# Reading a minibinder's interface with a DUF6898 protein

The target is a DUF6898 domain-containing protein from Rhodospirillaceae: MARHQDPQPDTVLFEFVYQGAFVRVSAIDPQTNTEVRMVGDPNLSRESLKAAALRKLIWVMRRDGKLR

The starting design is an 82-residue helical minibinder: DIILRKMVVALQSAFYGIHIMEHEARRKGGKGARRLLRILKGIERILKRMVRALIKVLERRARTSSTARVLLEAARELDRDL

The site on the target spans strand residues F22 and R37 to G40, loop residues A21, D41 and P42, and a helical face with A52, R55, K56, I58, W59, R62 and R63. The binder meets it with helices 1 and 3.

All structures and binding outcomes here are computed, not measured. Each mutation is made in the binder, and each mutant is compared with its parent, the best design up to that point.

## Helix 1 across the site

Q: Would the binder be expected to bind better or worse after V9N?

A: Worse. Binder V9 rests against target G40 and D41, whereas asparagine keeps only G40. Binder Q12 also loses its hydrogen bond to the backbone of target V39, and binder T67 leaves target A21. A polar amide is probably a poor substitute for compact, nonpolar valine here.

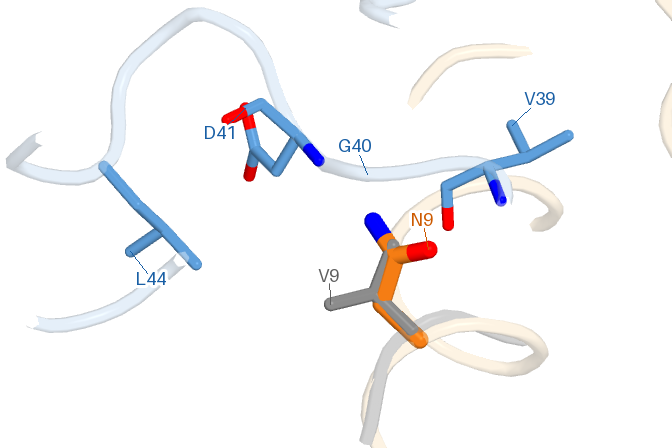
V9N near target V39, G40 and D41, with the old side chain gray, the new one orange and target residues blue. These views use one predicted model apiece and draw its polar contacts as dashes; the discussion ignores those that don't recur across predictions.

Q: If Y16R were the only difference from the parent, would predicted binding remain the same?

A: No, it would fall sharply. Binder Y16 lies against target R55, K56 and W59, where an aromatic ring can meet both the indole and the long basic side chains. Arginine would bring positive charge to an already positive patch. Repulsion is only an inference, since the mutant cannot be placed reliably on the target.

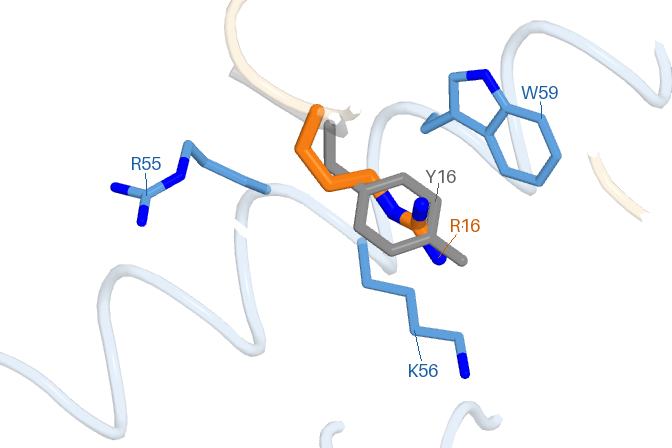
Y16R with target R55, K56 and W59.

## Helix 3 beside target F22 and V39

Q: If V70Y were made, would predicted binding suffer?

A: No, it would hold steady. Binder V70 touches target F22, and tyrosine extends that reach to R24 and V39. Binder V8, V9 and Q12 gain packing on target V39, but binder A74 leaves it, T67 leaves target A21, and S13 loses its hydrogen bond to target R55. Gains and losses may cancel, and the parent stays.

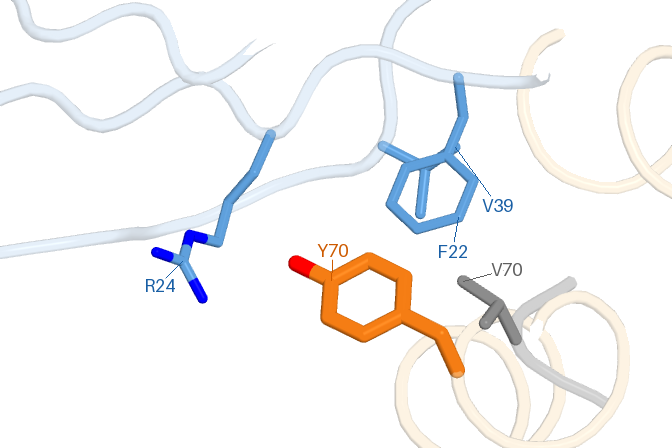
V70Y with target F22, R24 and V39.

Q: Where is the L71R mutant predicted to stand relative to the parent?

A: Behind it. Binder L71 only grazes target V39, while arginine hydrogen-bonds to the backbone of target A21. Binder V70 gains contact with target V39, but binder R5 loses its own bond to A21 and its contact with target P42, and binder K6 loses its salt bridge to target D41. The new arginine seems to displace existing interactions.

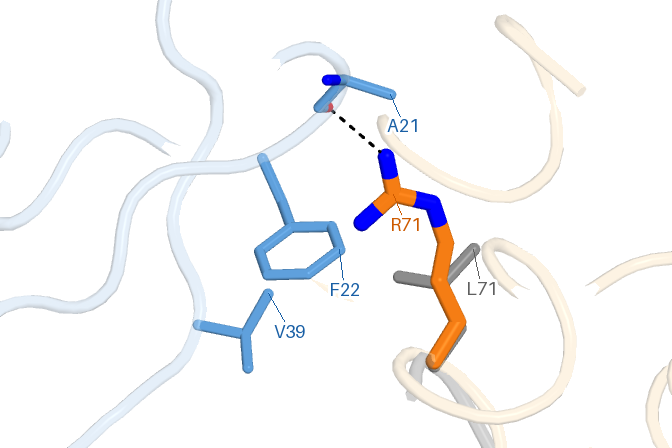
L71R with target A21, F22 and V39.

## Helix 1 from the target's loops to its helix

Q: With S13D in place, is the binder predicted to bind better or worse?

A: Better. The hydrogen bond from binder S13 to target R55 becomes a salt bridge. Binder V9 gains target V39 and binder T67 gains target F22, although binder A74 leaves V39. Aspartate suits an arginine neighbor, but its charge, its shape or these shifts could each be responsible. S13D is carried forward.

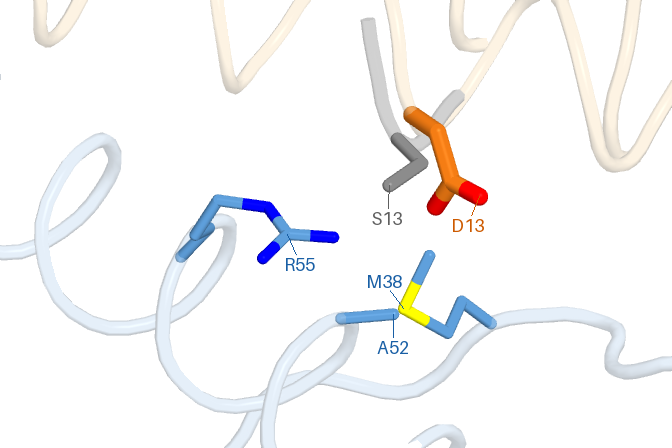
S13D with target M38, A52 and R55.

Q: With D13N as the only change to the new parent, would predicted binding remain the same?

A: Yes, about the same. Asparagine gives up the salt bridge and merely brushes target M38, A52 and R55. Charge therefore looks unnecessary here, and the size and polarity shared by the two residues may matter more. The parent keeps D13.

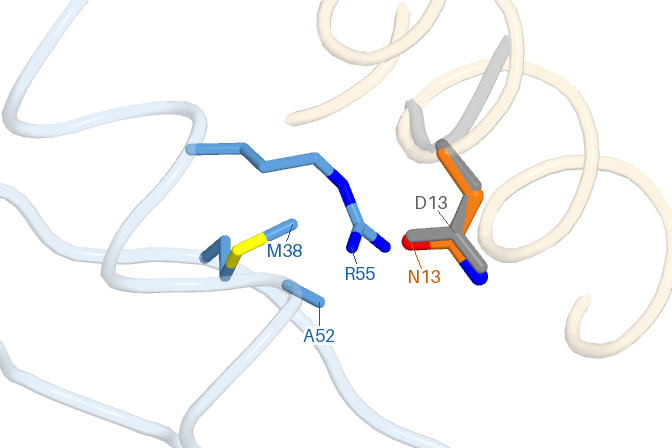
D13N with target M38, A52 and R55.

Q: Would predicted binding suffer if V9L were made?

A: Yes, it would. Leucine keeps valine's contacts with target V39 and G40 and adds D41, and helix 3 gains some packing. However, binder R5 loses target D41, salt bridge included, and P42. Since asparagine also fares worse, the position seems to favor valine's particular size and shape.

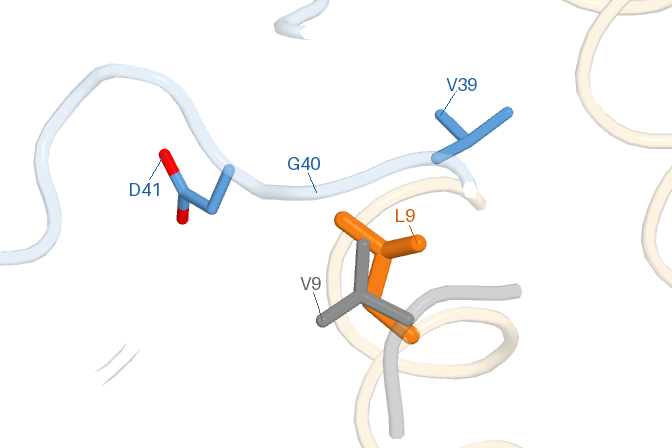
V9L with target V39, G40 and D41.

Q: How is the Q12L mutant predicted to compare with the parent?

A: It falls behind. Binder Q12 sits against target M38 and hydrogen-bonds to the backbone of target V39. Leucine preserves the M38 contact but cannot form that bond, a likely source of the decline. Binder R5 also loses packing on target D41, and binder V9 on target V39.

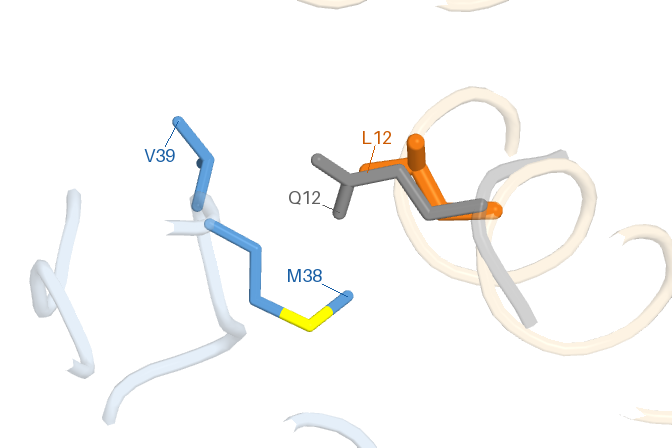
Q12L with target M38 and V39.

Q: After H19L, should we expect better or worse binding?

A: Much worse. Histidine and leucine both contact target W59. Elsewhere, binder F15 leaves W59, V9 leaves target V39 and T67 leaves target F22, while A74 gains V39. Histidine's flat, polar ring may suit the indole better, but the contacts do not fully explain so large a drop.

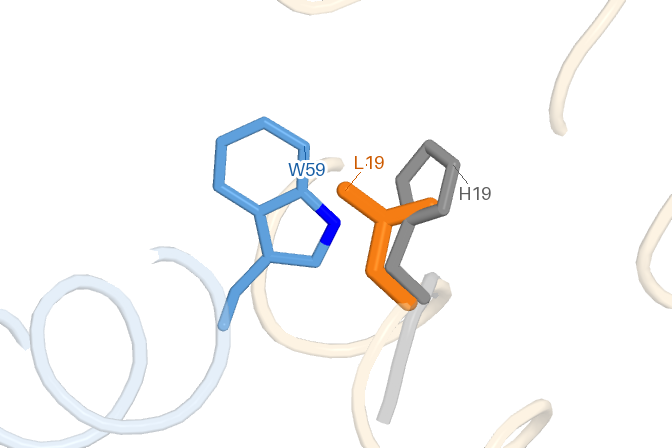
H19L with target W59.

Q: If only R5M separated a mutant from the parent, would predicted binding be unchanged?

A: No, it would increase. Binder R5 hydrogen-bonds to the backbone of target A21, forms a salt bridge with D41 and touches F22 and P42. Methionine keeps only the packing on D41 and P42, and binder D13 loses its salt bridge to target R55. Meanwhile, binder V9 gains target D41 and binder L71 settles onto target V39. A flexible, uncharged side chain may let this end fit more closely. R5M joins the parent.

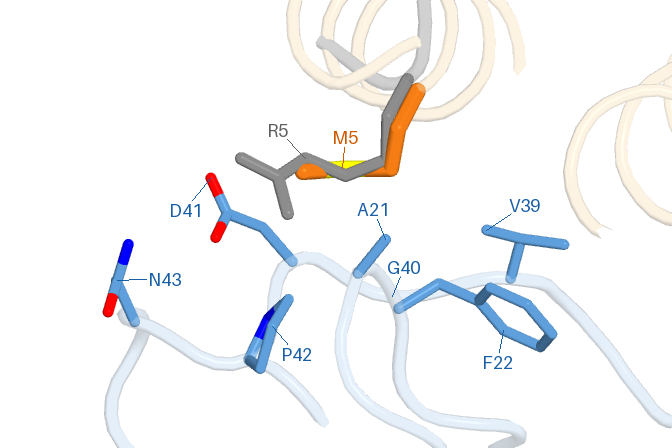
R5M with target A21, F22, D41 and P42.

Q: If F15V were made, would modelled binding suffer?

A: No, it would actually improve. Binder F15 lies against target W59, whereas valine makes no lasting contact with the target. The salt bridge between binder D13 and target R55 returns. Removing the bulky ring may help helix 1 seat itself, though the contacts do not establish the cause. F15V is kept.

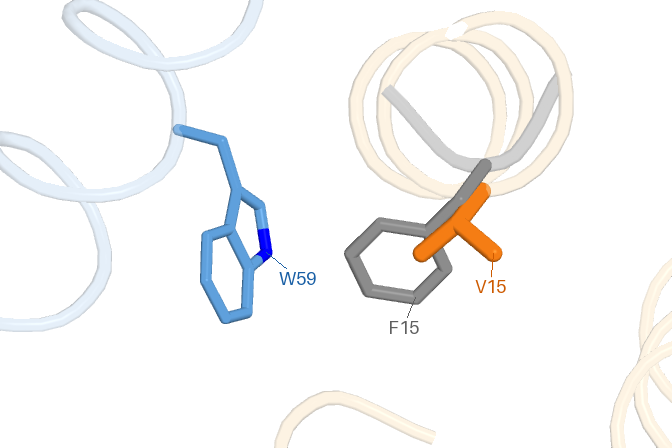
F15V with target W59.

Q: Where do the predictions place Q12Y relative to the parent?

A: Behind it. Like glutamine, tyrosine contacts target M38 and V39, and it also reaches K56. However, the hydrogen bond to the V39 backbone disappears, and binder L71 leaves that residue. Both Q12L and Q12Y lack this bond, which suggests that it matters more than added packing.

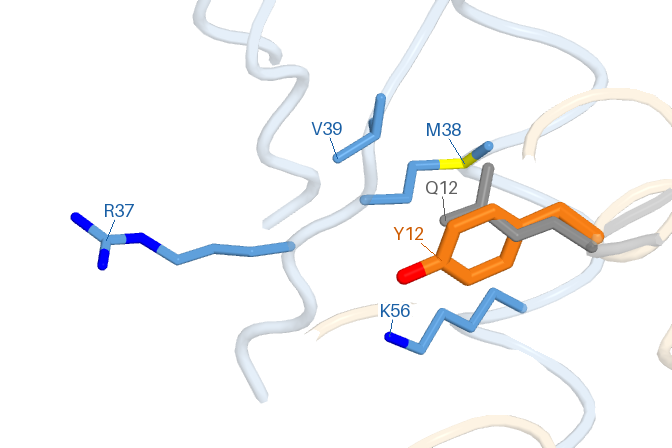
Q12Y with target M38, V39 and K56.

Q: Is the binder expected to bind better or worse with I20W?

A: Neither, it should be similar. Binder I20 touches target I58, while tryptophan finds no stable partner on the target. That hydrophobic contact apparently contributes little. The parent retains I20.

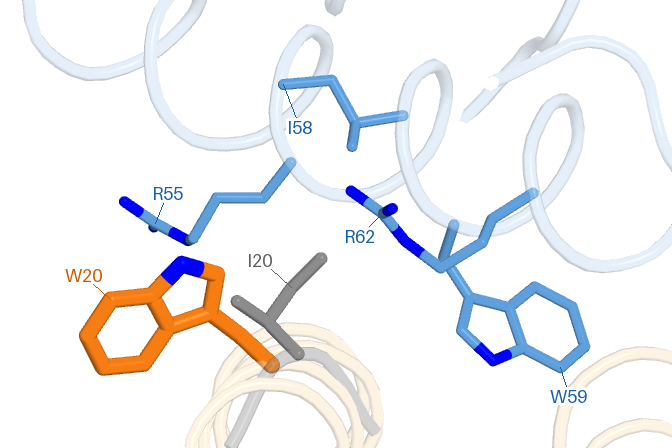
I20W with target R55, I58, W59 and R62.

Q: Would predicted binding stay the same with H23Y alone?

A: Yes, roughly. Binder H23 both hydrogen-bonds to target R62 and lies against it, and tyrosine keeps only the packing. The bond seems dispensable, perhaps because either ring can rest against arginine. H23 stays.

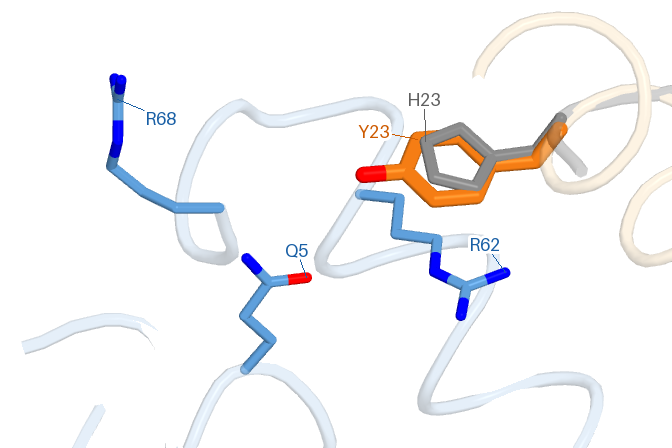
H23Y with target Q5, R62 and R68.

## Helices 3 and 2

Q: Would L71P hurt predicted binding?

A: Yes, it would. In this parent, binder L71 sits against target V39. Proline scarcely reaches it, and binder T67 loses target F22. Proline lacks a backbone NH and may distort helix 3. With arginine also unfavorable, a helix-friendly hydrophobic residue seems the best fit.

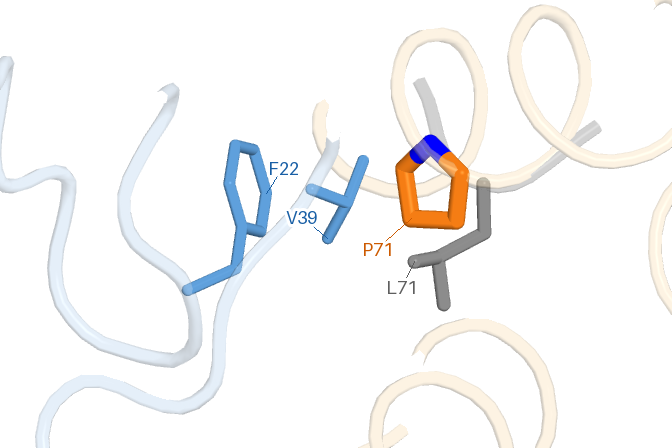
L71P with target F22 and V39.

Q: Where is the L36T mutant predicted to stand against the parent?

A: Level with it. Binder position 36 is in helix 2, and neither leucine nor threonine makes sustained contact with the target, which probably explains the indifference. The parent is unchanged.

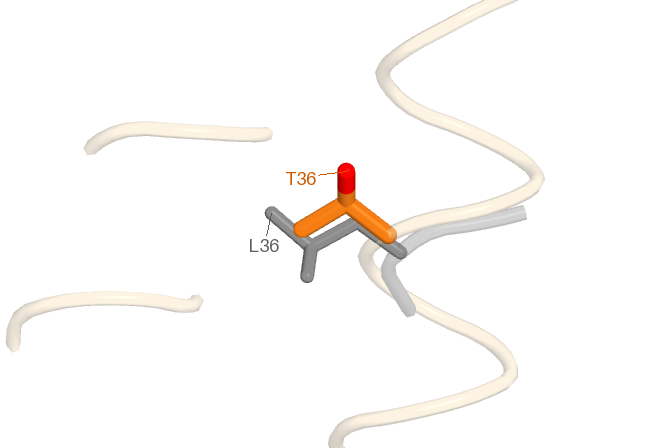
L36T, with no target residue close enough to be drawn.

## What this target asks of a binder

The best design carries R5M, S13D and F15V. It is predicted to bind far better than the starting design, with a confidently modelled interface.

Its sequence is: DIILMKMVVALQDAVYGIHIMEHEARRKGGKGARRLLRILKGIERILKRMVRALIKVLERRARTSSTARVLLEAARELDRDL

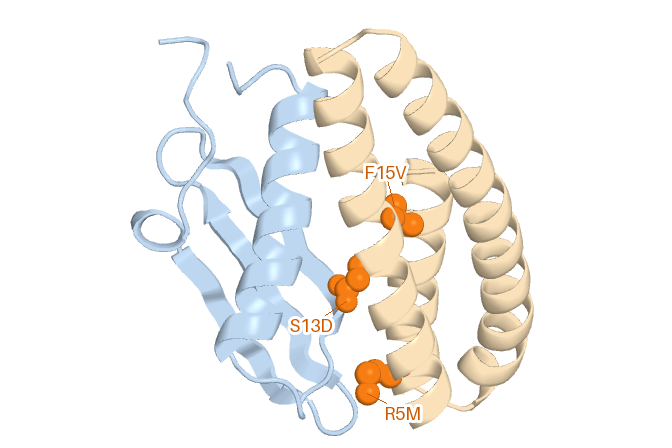
The final complex, with the target pale blue, the binder pale orange and the side chains changed from the start shown as orange spheres.

Along the target's strands and loops, the predictions favor methionine over arginine at binder position 5, compact valine at 9, glutamine at 12 to bond with the backbone of target V39, and leucine at 71. Against the target's basic helix, they favor tyrosine at 16 and histidine at 19, whose replacements bring the largest predicted losses. Position 13 suits aspartate or asparagine, and position 15 does better with valine than with phenylalanine.

Binder positions 20, 23, 36 and 70 tolerate the substitutions tried. Binder K6, E77 and D81 form modelled salt bridges with target D41, K56 and R63 respectively, but their importance is untested.

The predictions argue against arginine at 16 or 71, leucine at 19, proline at 71, asparagine or leucine at 9, and giving up the hydrogen bond at 12. They also caution against judging a side chain by its own contacts, since V9L gains contact and is predicted to bind worse, while R5M and F15V shed contacts and are predicted to bind better.